Binder substitutions against a peptidase M15C domain-containing protein

This site asks a helical binder to cover nonpolar side chains on a set of strands while accommodating neighboring loops, which present aromatic rings, acidic side chains and exposed backbone. Burying nonpolar surface is generally favorable, but any polar group buried along with it needs a partner to replace the water it loses.

The target is a peptidase M15C domain-containing protein, possibly just one domain of it: MKTTAQFKTKFGTPTETGKGYLVIIDLPYPMRIAWDVETSVKKMSCHKDIAKPLKAVFNELLKVYGYSKIRELGIDLFGGCFNYRQMRGGSSYSVHAWGLAIDLDPARNQLKETARTARFARSEYKAMIDIFYKHGFVSLGREKNYDWMHFQWNEF

The starting design is a 63-residue minibinder: MMTKEQMYKKASRLIDKYSKKGNKEEAEKLLESFKSKVKTNDDDEETEEMYNQLLEILQIFKS

Here is the predicted structure of the unmutated complex.
């Protein structure tokens, strides 16, 4: 799994607005806003370098599950992609500072939850997580056994 | 840490800046949903996370 230093070397220093590296992509299915599930979006911003891989993930999820099952599984619950935030201490950044990570269903995959309780640790989510890996992402939950909502770019 | 009122002001300015592109009603509806969700929320960390996500989503209206 790539380190924050490797992200900074490859992608440069993140900025508050993400100008120059964020793009807006069209989603192949609506994603509900995780804190307001009655509102859906059909677009999102992400780092330009994952625009194609991330769309490939969403397209394959749609093909494998169909939209109805995607909603049932909660893998359309958008929890964030770009968030300009330095970690405590001010010396490192979250991968979200580049828009190179996506969070899904934060309510049922909370930061400190392990495979014991996290929704995405359940066997029925294996295929969904494998699709992220197929397209160059890693699951922080599978790699570290916390923050199961979090998928980040790793193919660089 | 920003207060809720400061969050509302900044989001409103961004909507005004972005809505010149014909999306003002949708963006304002999202801001009202945010206000409703955080109005009685005393968890500052949760509120800040929702605020950062609101700002991210508002970027959709830039283009």
């Amino acid at each position: 799994m790539k380190t924050t230093a490797q992200f900074k070397t490859k992608f440069g220093t993140p900025t508050e607005t993400g100008k120059g590296y964020l793009v807006i992509i069209d989603l192949p299915y609506p994603m509900r806003i995780a804190w307001d599930v009655e509102t859906s979006v059909k677009k999102m911003s992400c780092h330009k370098d994952i625009a194609k891989p991330l769309k490939a993930v969403f397209n394959e999820l749609l093909k494998v599950y169909g939209y109805s099952k995607i909603r049932e599984l909660g893998i359309d619950l958008f929890g964030g992609c770009f968030n300009y935030r330095q970690m405590r201490g001010g010396s490192s950044y979250s991968v979200h500072a580049w828009g190179l990570a996506i969070d899904l269903d934060p309510a049922r995959n909370q930061l400190k939850e392990t495979a014991r309780t996290a929704r995405f640790a359940r066997s029925e989510y294996k295929a969904m997580i494998d699709i992220f890996y197929k397209h160059g992402f890693v699951s922080l939950g599978r790699e570290k056994n916390y923050d199961w909502m979090h998928f980040q770019w790793n193919e660089f | 840490m920003m207060t809720k009122e400061q969050m509302y002001k900044k989001a409103s300015r961004l909507i005004d800046k972005y809505s010149k592109k014909g999306n003002k009603e949708e963006a304002e509806k999202l801001l009202e949903s945010f206000k409703s969700k955080v109005k009685t929320n005393d968890d500052d960390e949760e509120t800040e996370e929702m605020y950062n996500q609101l700002l991210e989503i508002l970027q959709i209206f830039k283009s």

All structures and binding effects here are computational predictions, not measurements.

At the start, the binder's helix 2 lies against the target's W35 and D36. Helix 3 also meets W35, and extends across the target's I33, V41, K43 and the stretch from F78 to N83. Each variant is built on the running best and compared with it. Substitutions always refer to the binder.

1. With S63A, predicted affinity decreases sharply relative to the starting design. The binder's terminal serine has no steady contact with the target, yet the alanine variant cannot be placed with confidence. The contacts do not explain this, and the serine stays.

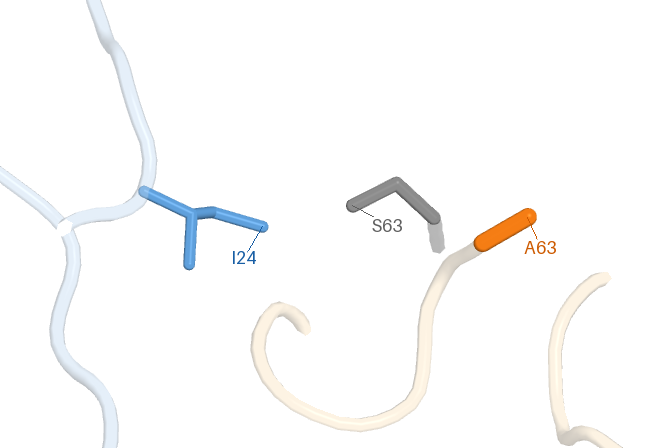
S63A near the target's I24, with the old side chain in gray, the new one in orange and target residues in blue. Only one of the repeated predictions is pictured each time, with dashes for its possible hydrogen bonds; the text follows the consensus of the predictions, so the two can differ.

2. The E56A variant is predicted to bind much less tightly. In helix 3, E56 lies against the target's F78, G80, C81 and F82 and hydrogen-bonds to the backbone of C81 and F82. Alanine only grazes this loop and has no side-chain hydrogen-bonding group, which probably explains the loss. A new contact between binder Q59 and target F82 does not compensate.

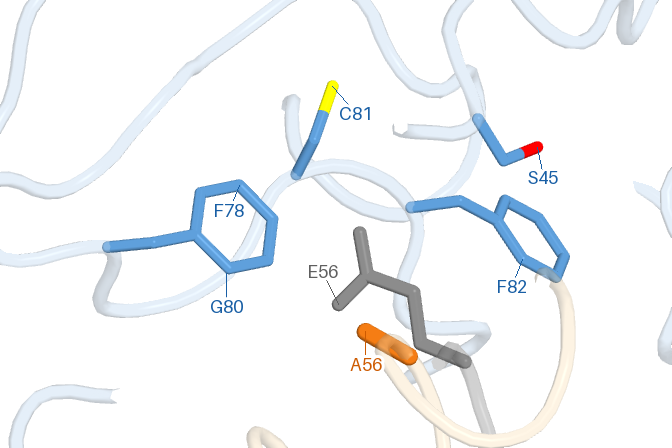
E56A with the target's S45, F78, G80, C81 and F82.

3. When Q59S is modeled, the stability of the complex is essentially unaffected. This helix 3 glutamine only brushes the target, and serine likewise just skims target I24 and S45. The position seems peripheral, and the starting design remains the running best.

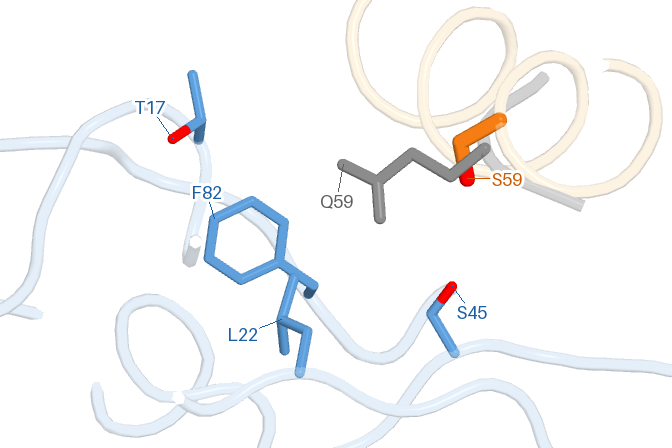
Q59S with the target's T17, L22, S45 and F82.

4. Predicted affinity for the variant combining S33Y and N52T goes down steeply. Beforehand, S33 in helix 2 hydrogen-bonds to target D36, and N52 in helix 3 rests on target N83. Afterward there is no reliable binding arrangement. Either substitution could be responsible, and neither is kept.

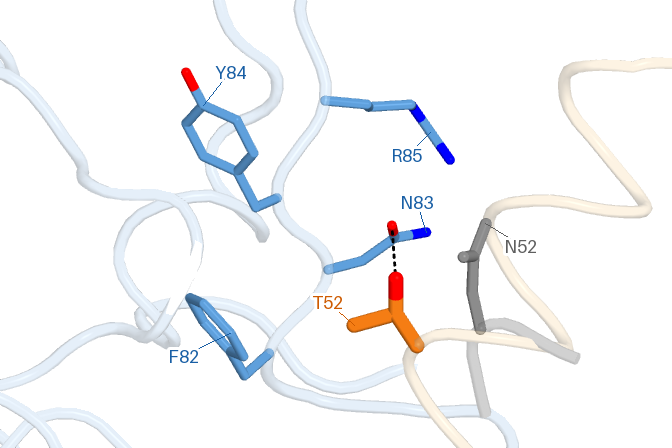
N52T with the target's F82, N83, Y84 and R85.

5. Carrying I60K, the binder is expected to bind far less readily. I60, late in helix 3, sits against the target's V41 and K43, whereas the lysine variant finds no dependable pose. Putting a positive charge beside a valine and another lysine plausibly costs both nonpolar packing and electrostatic repulsion. Isoleucine stays.

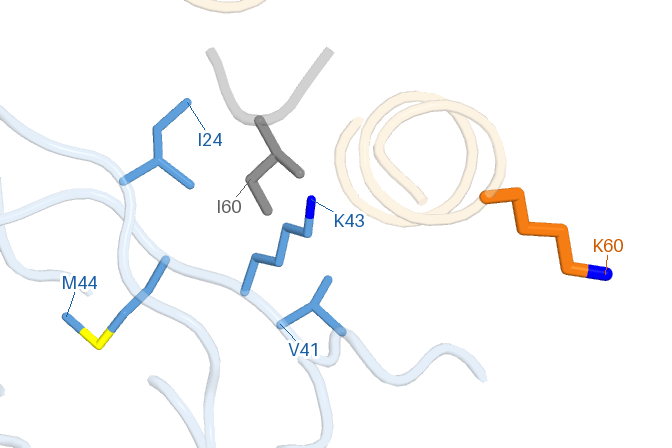
I60K laid onto the earlier design's pose, with the target's I24, V41, K43 and M44.

6. In silico, the S33K variant's affinity improves over the running best. Serine offers a hydrogen bond to target D36; lysine lies along D36, forms a salt bridge with it and hydrogen-bonds to target T39. A long, positive side chain appears to suit this acidic loop. Elsewhere, binder E49 pairs with target R85, and binder I57 takes over from I60 against target V41. This variant becomes the running best.

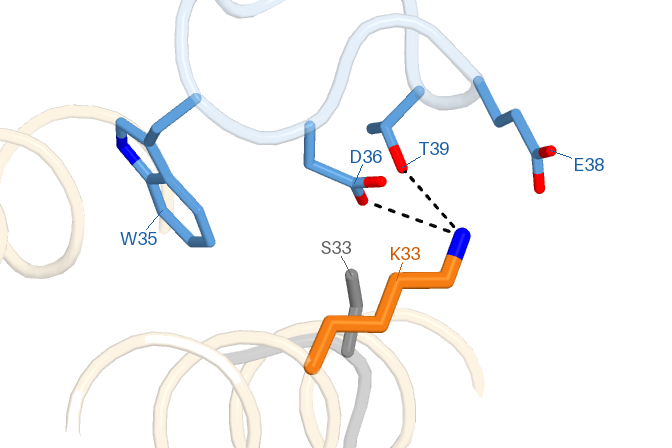
S33K with the target's W35, D36, E38 and T39.

7. Following L30N, computed affinity decreases sharply. L30 in helix 2 covers the target's I33, W35 and T39, but the polar asparagine holds no lasting contact. Binder F34 and K37 also lose their packing on W35, suggesting that a nonpolar residue here helps seat the whole helix. The substitution is dropped.

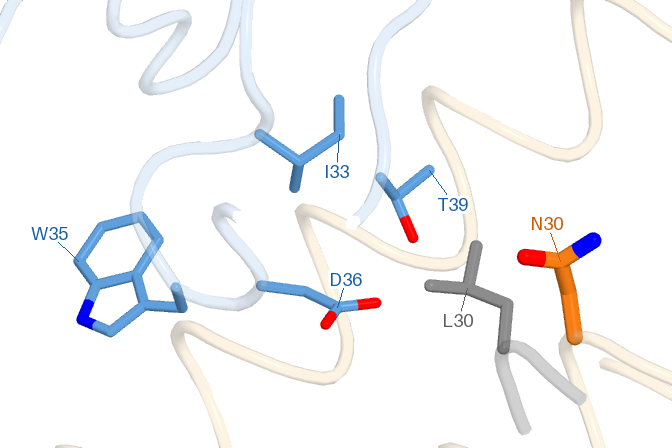
L30N with the target's I33, W35, D36 and T39.

8. The E48W variant is predicted to bind about as tightly as the running best. E48 in helix 3 pairs with target R85 in the starting design, but has no steady contact by now. Tryptophan merely brushes N83 and R85, so its large ring probably buries little surface. It is not adopted.

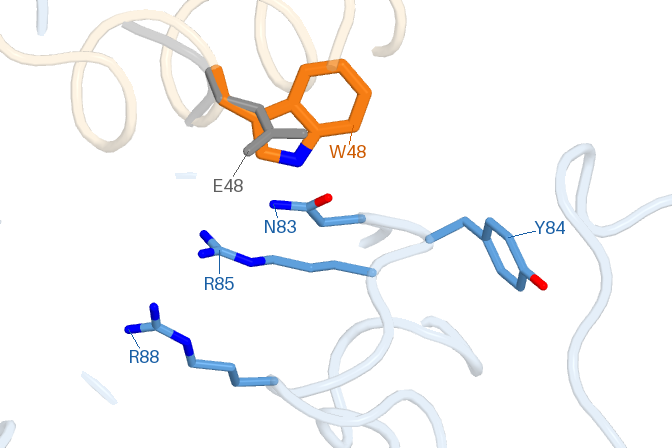
E48W with the target's N83, Y84, R85 and R88.

9. When F34Y is modeled, the complex is strongly destabilized. Both rings pack against target W35 from helix 2, and the only contact lost is between binder Q53 and target G79. The added hydroxyl may be poorly accommodated, though the contacts hardly account for so large an effect. Phenylalanine stays.

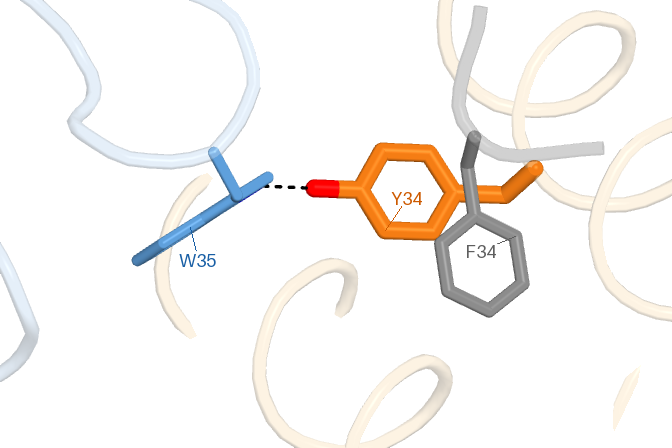
F34Y with the target's W35.

10. Predicted affinity for the E56D variant stays about the same. Aspartate gives up glutamate's packing on target F78, G80 and C81, but still touches F82 and hydrogen-bonds to the backbone of C81 and F82. Set beside E56A, this suggests that the carboxylate's hydrogen bonds matter more than side-chain length. The running best keeps E56.

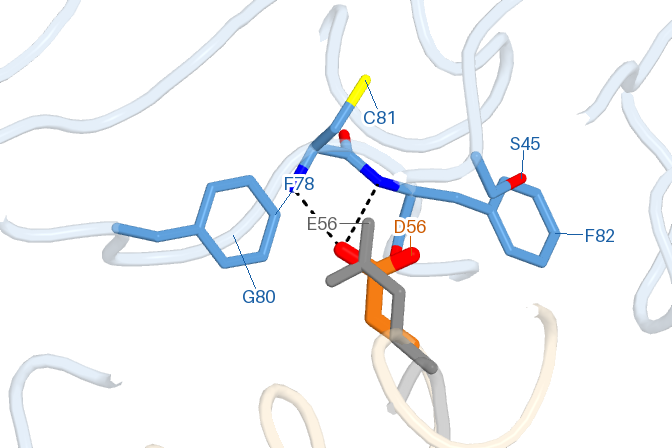
E56D with the target's S45, F78, G80, C81 and F82.

11. Carrying Q53L, the binder is expected to bind more readily. Q53 in helix 3 hydrogen-bonds to target W35 and rests on W35 and G79. Leucine gives up that bond but extends the packing to target I33 and F78, while the backbone of binder M50 gains a hydrogen bond to W35. Leucine probably fills this nonpolar hollow better, with the tryptophan still finding a polar partner. This is the new running best.

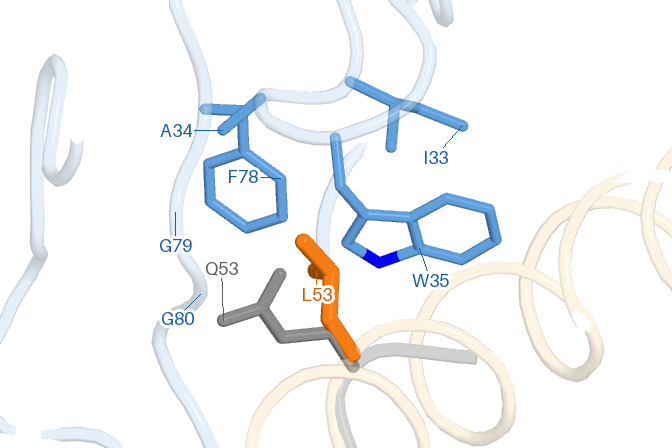
Q53L with the target's I33, A34, W35, F78, G79 and G80.

12. In silico, the variant combining L30F and I57V improves in affinity over the running best. In helix 2, F30 keeps leucine's contacts with target I33, W35 and D36 and also reaches T39. In helix 3, V57 retains target I33 but loses isoleucine's contacts with V41 and F78. Binder L54 also leaves W35. The larger and smaller side chains may complement each other, but neither can be credited alone. Both are carried forward.

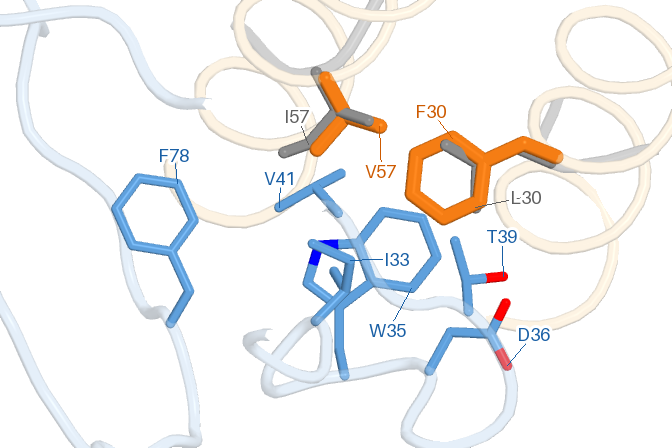
L30F and I57V with the target's I33, W35, D36, T39, V41 and F78.

13. Following F34M, computed affinity decreases sharply. Phenylalanine sits against target W35, whereas methionine only grazes W35 and D36. Binder E46 moves onto W35, but F30's packing and M50's backbone hydrogen bond there are lost. Together with F34Y, this suggests a need for a rigid ring without a polar tip, and F34 stays.

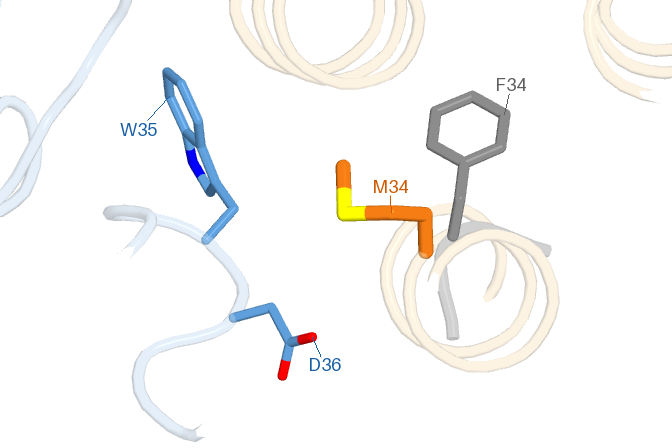
F34M with the target's W35 and D36.

14. The K37E variant is predicted to bind much less tightly. K37 in helix 2 lies along target W35 and D36, and with glutamate no convincing complex emerges. The charge reversal likely brings repulsion from D36 and removes a long side chain suited to lying against an aromatic ring. Lysine is retained.

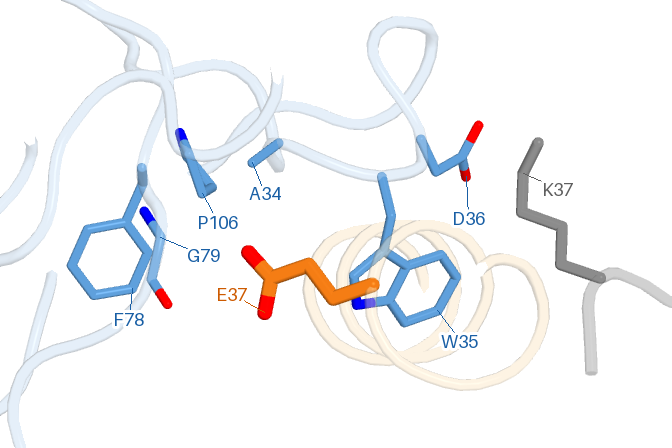
K37E laid onto the earlier design's pose, with the target's A34, W35, D36, F78, G79 and P106.

15. When M50I is modeled, the complex is greatly destabilized. Isoleucine still touches target W35 from helix 3, but the backbone hydrogen bond to W35 disappears, as does a salt bridge between binder K33 and target E38. Branching close to the backbone may disturb a fit that flexible methionine allows. M50 stays.

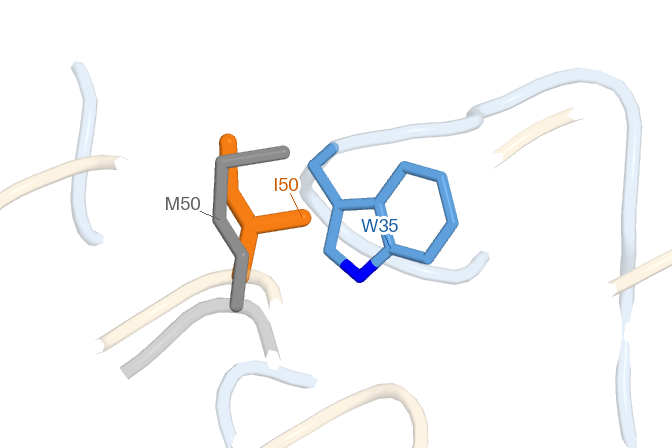
M50I with the target's W35.

16. Predicted affinity for the E48G variant is essentially unchanged. Neither glutamate nor glycine engages the target consistently. Since tryptophan is also tolerated, this side chain appears to contribute little to binding, and E48 is left in place.

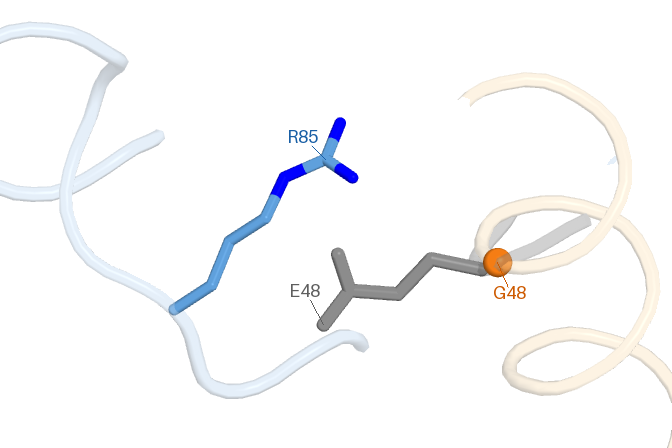
E48G with the target's R85.

17. Carrying both F34M and V57T, the binder is expected to bind far less readily. Threonine touches target I33 as valine does, while methionine loses phenylalanine's packing on target W35. Binder F30's contact and M50's hydrogen bond with W35 again disappear. F34M alone already causes a large predicted loss, so the effect of V57T cannot be separated. Neither is kept.

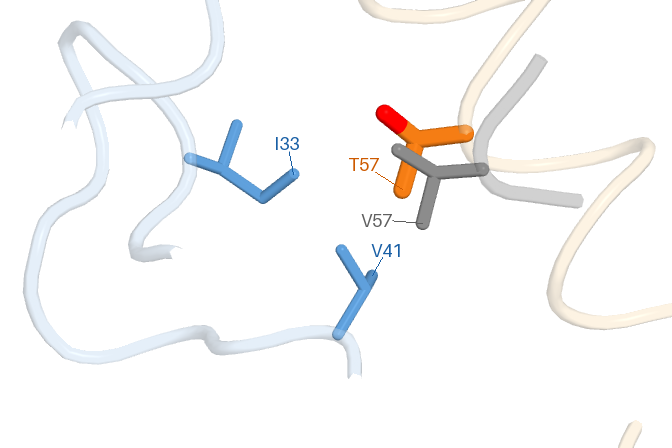
V57T with the target's I33 and V41.

18. In silico, the V57Q variant's affinity declines steeply relative to the running best. Valine rests on target I33, but the glutamine variant has no trustworthy pose. A longer side chain ending in an amide probably fits poorly against this nonpolar strand surface. Valine stays.

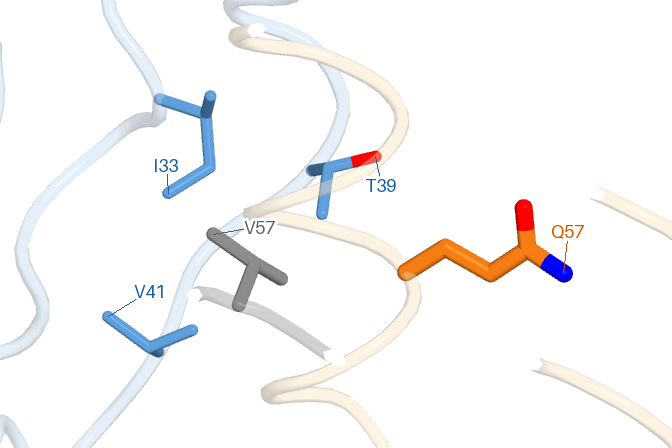
V57Q laid onto the earlier design's pose, with the target's I33, T39 and V41.

The best design overall is variant 12, which carries L30F, S33K, Q53L and I57V. Its interface is modeled with confidence, and it is predicted to bind far better than the starting design.

Final sequence: MMTKEQMYKKASRLIDKYSKKGNKEEAEKFLEKFKSKVKTNDDDEETEEMYNLLLEVLQIFKS

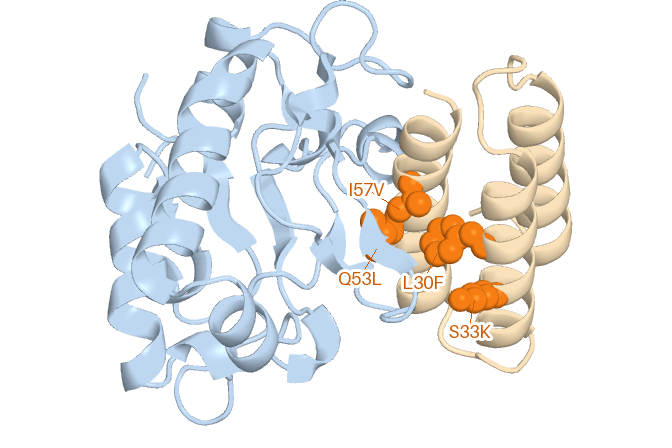
The final complex, with the target in pale blue, the binder in pale orange and side chains that differ from the start as orange spheres.

For this target, the predictions favor a nonpolar core around its W35 and I33. On the binder, that means a large hydrophobic residue at 30, phenylalanine at 34, methionine at 50, leucine at 53 and a compact aliphatic residue at 57, with F30 and V57 supported only as a pair. Binder I60 extends the packing to the target's I24, V41, K43 and M44.

Around that core, the predictions favor lysines at binder positions 33 and 37, facing the target loop that carries D36 and E38, and a carboxylate at 56 to hydrogen-bond with the backbone of target C81 and F82. Binder N52 hydrogen-bonds to target N83, though its contribution is never isolated. Positions 48 and 59 tolerate the substitutions tried. The changes to avoid, by these predictions, are a polar amide at 30 or 57, tyrosine or methionine at 34, negative charge at 37, branching near the backbone at 50, loss of the carboxylate at 56, positive charge at 60 and, for reasons that remain unclear, alanine at 63.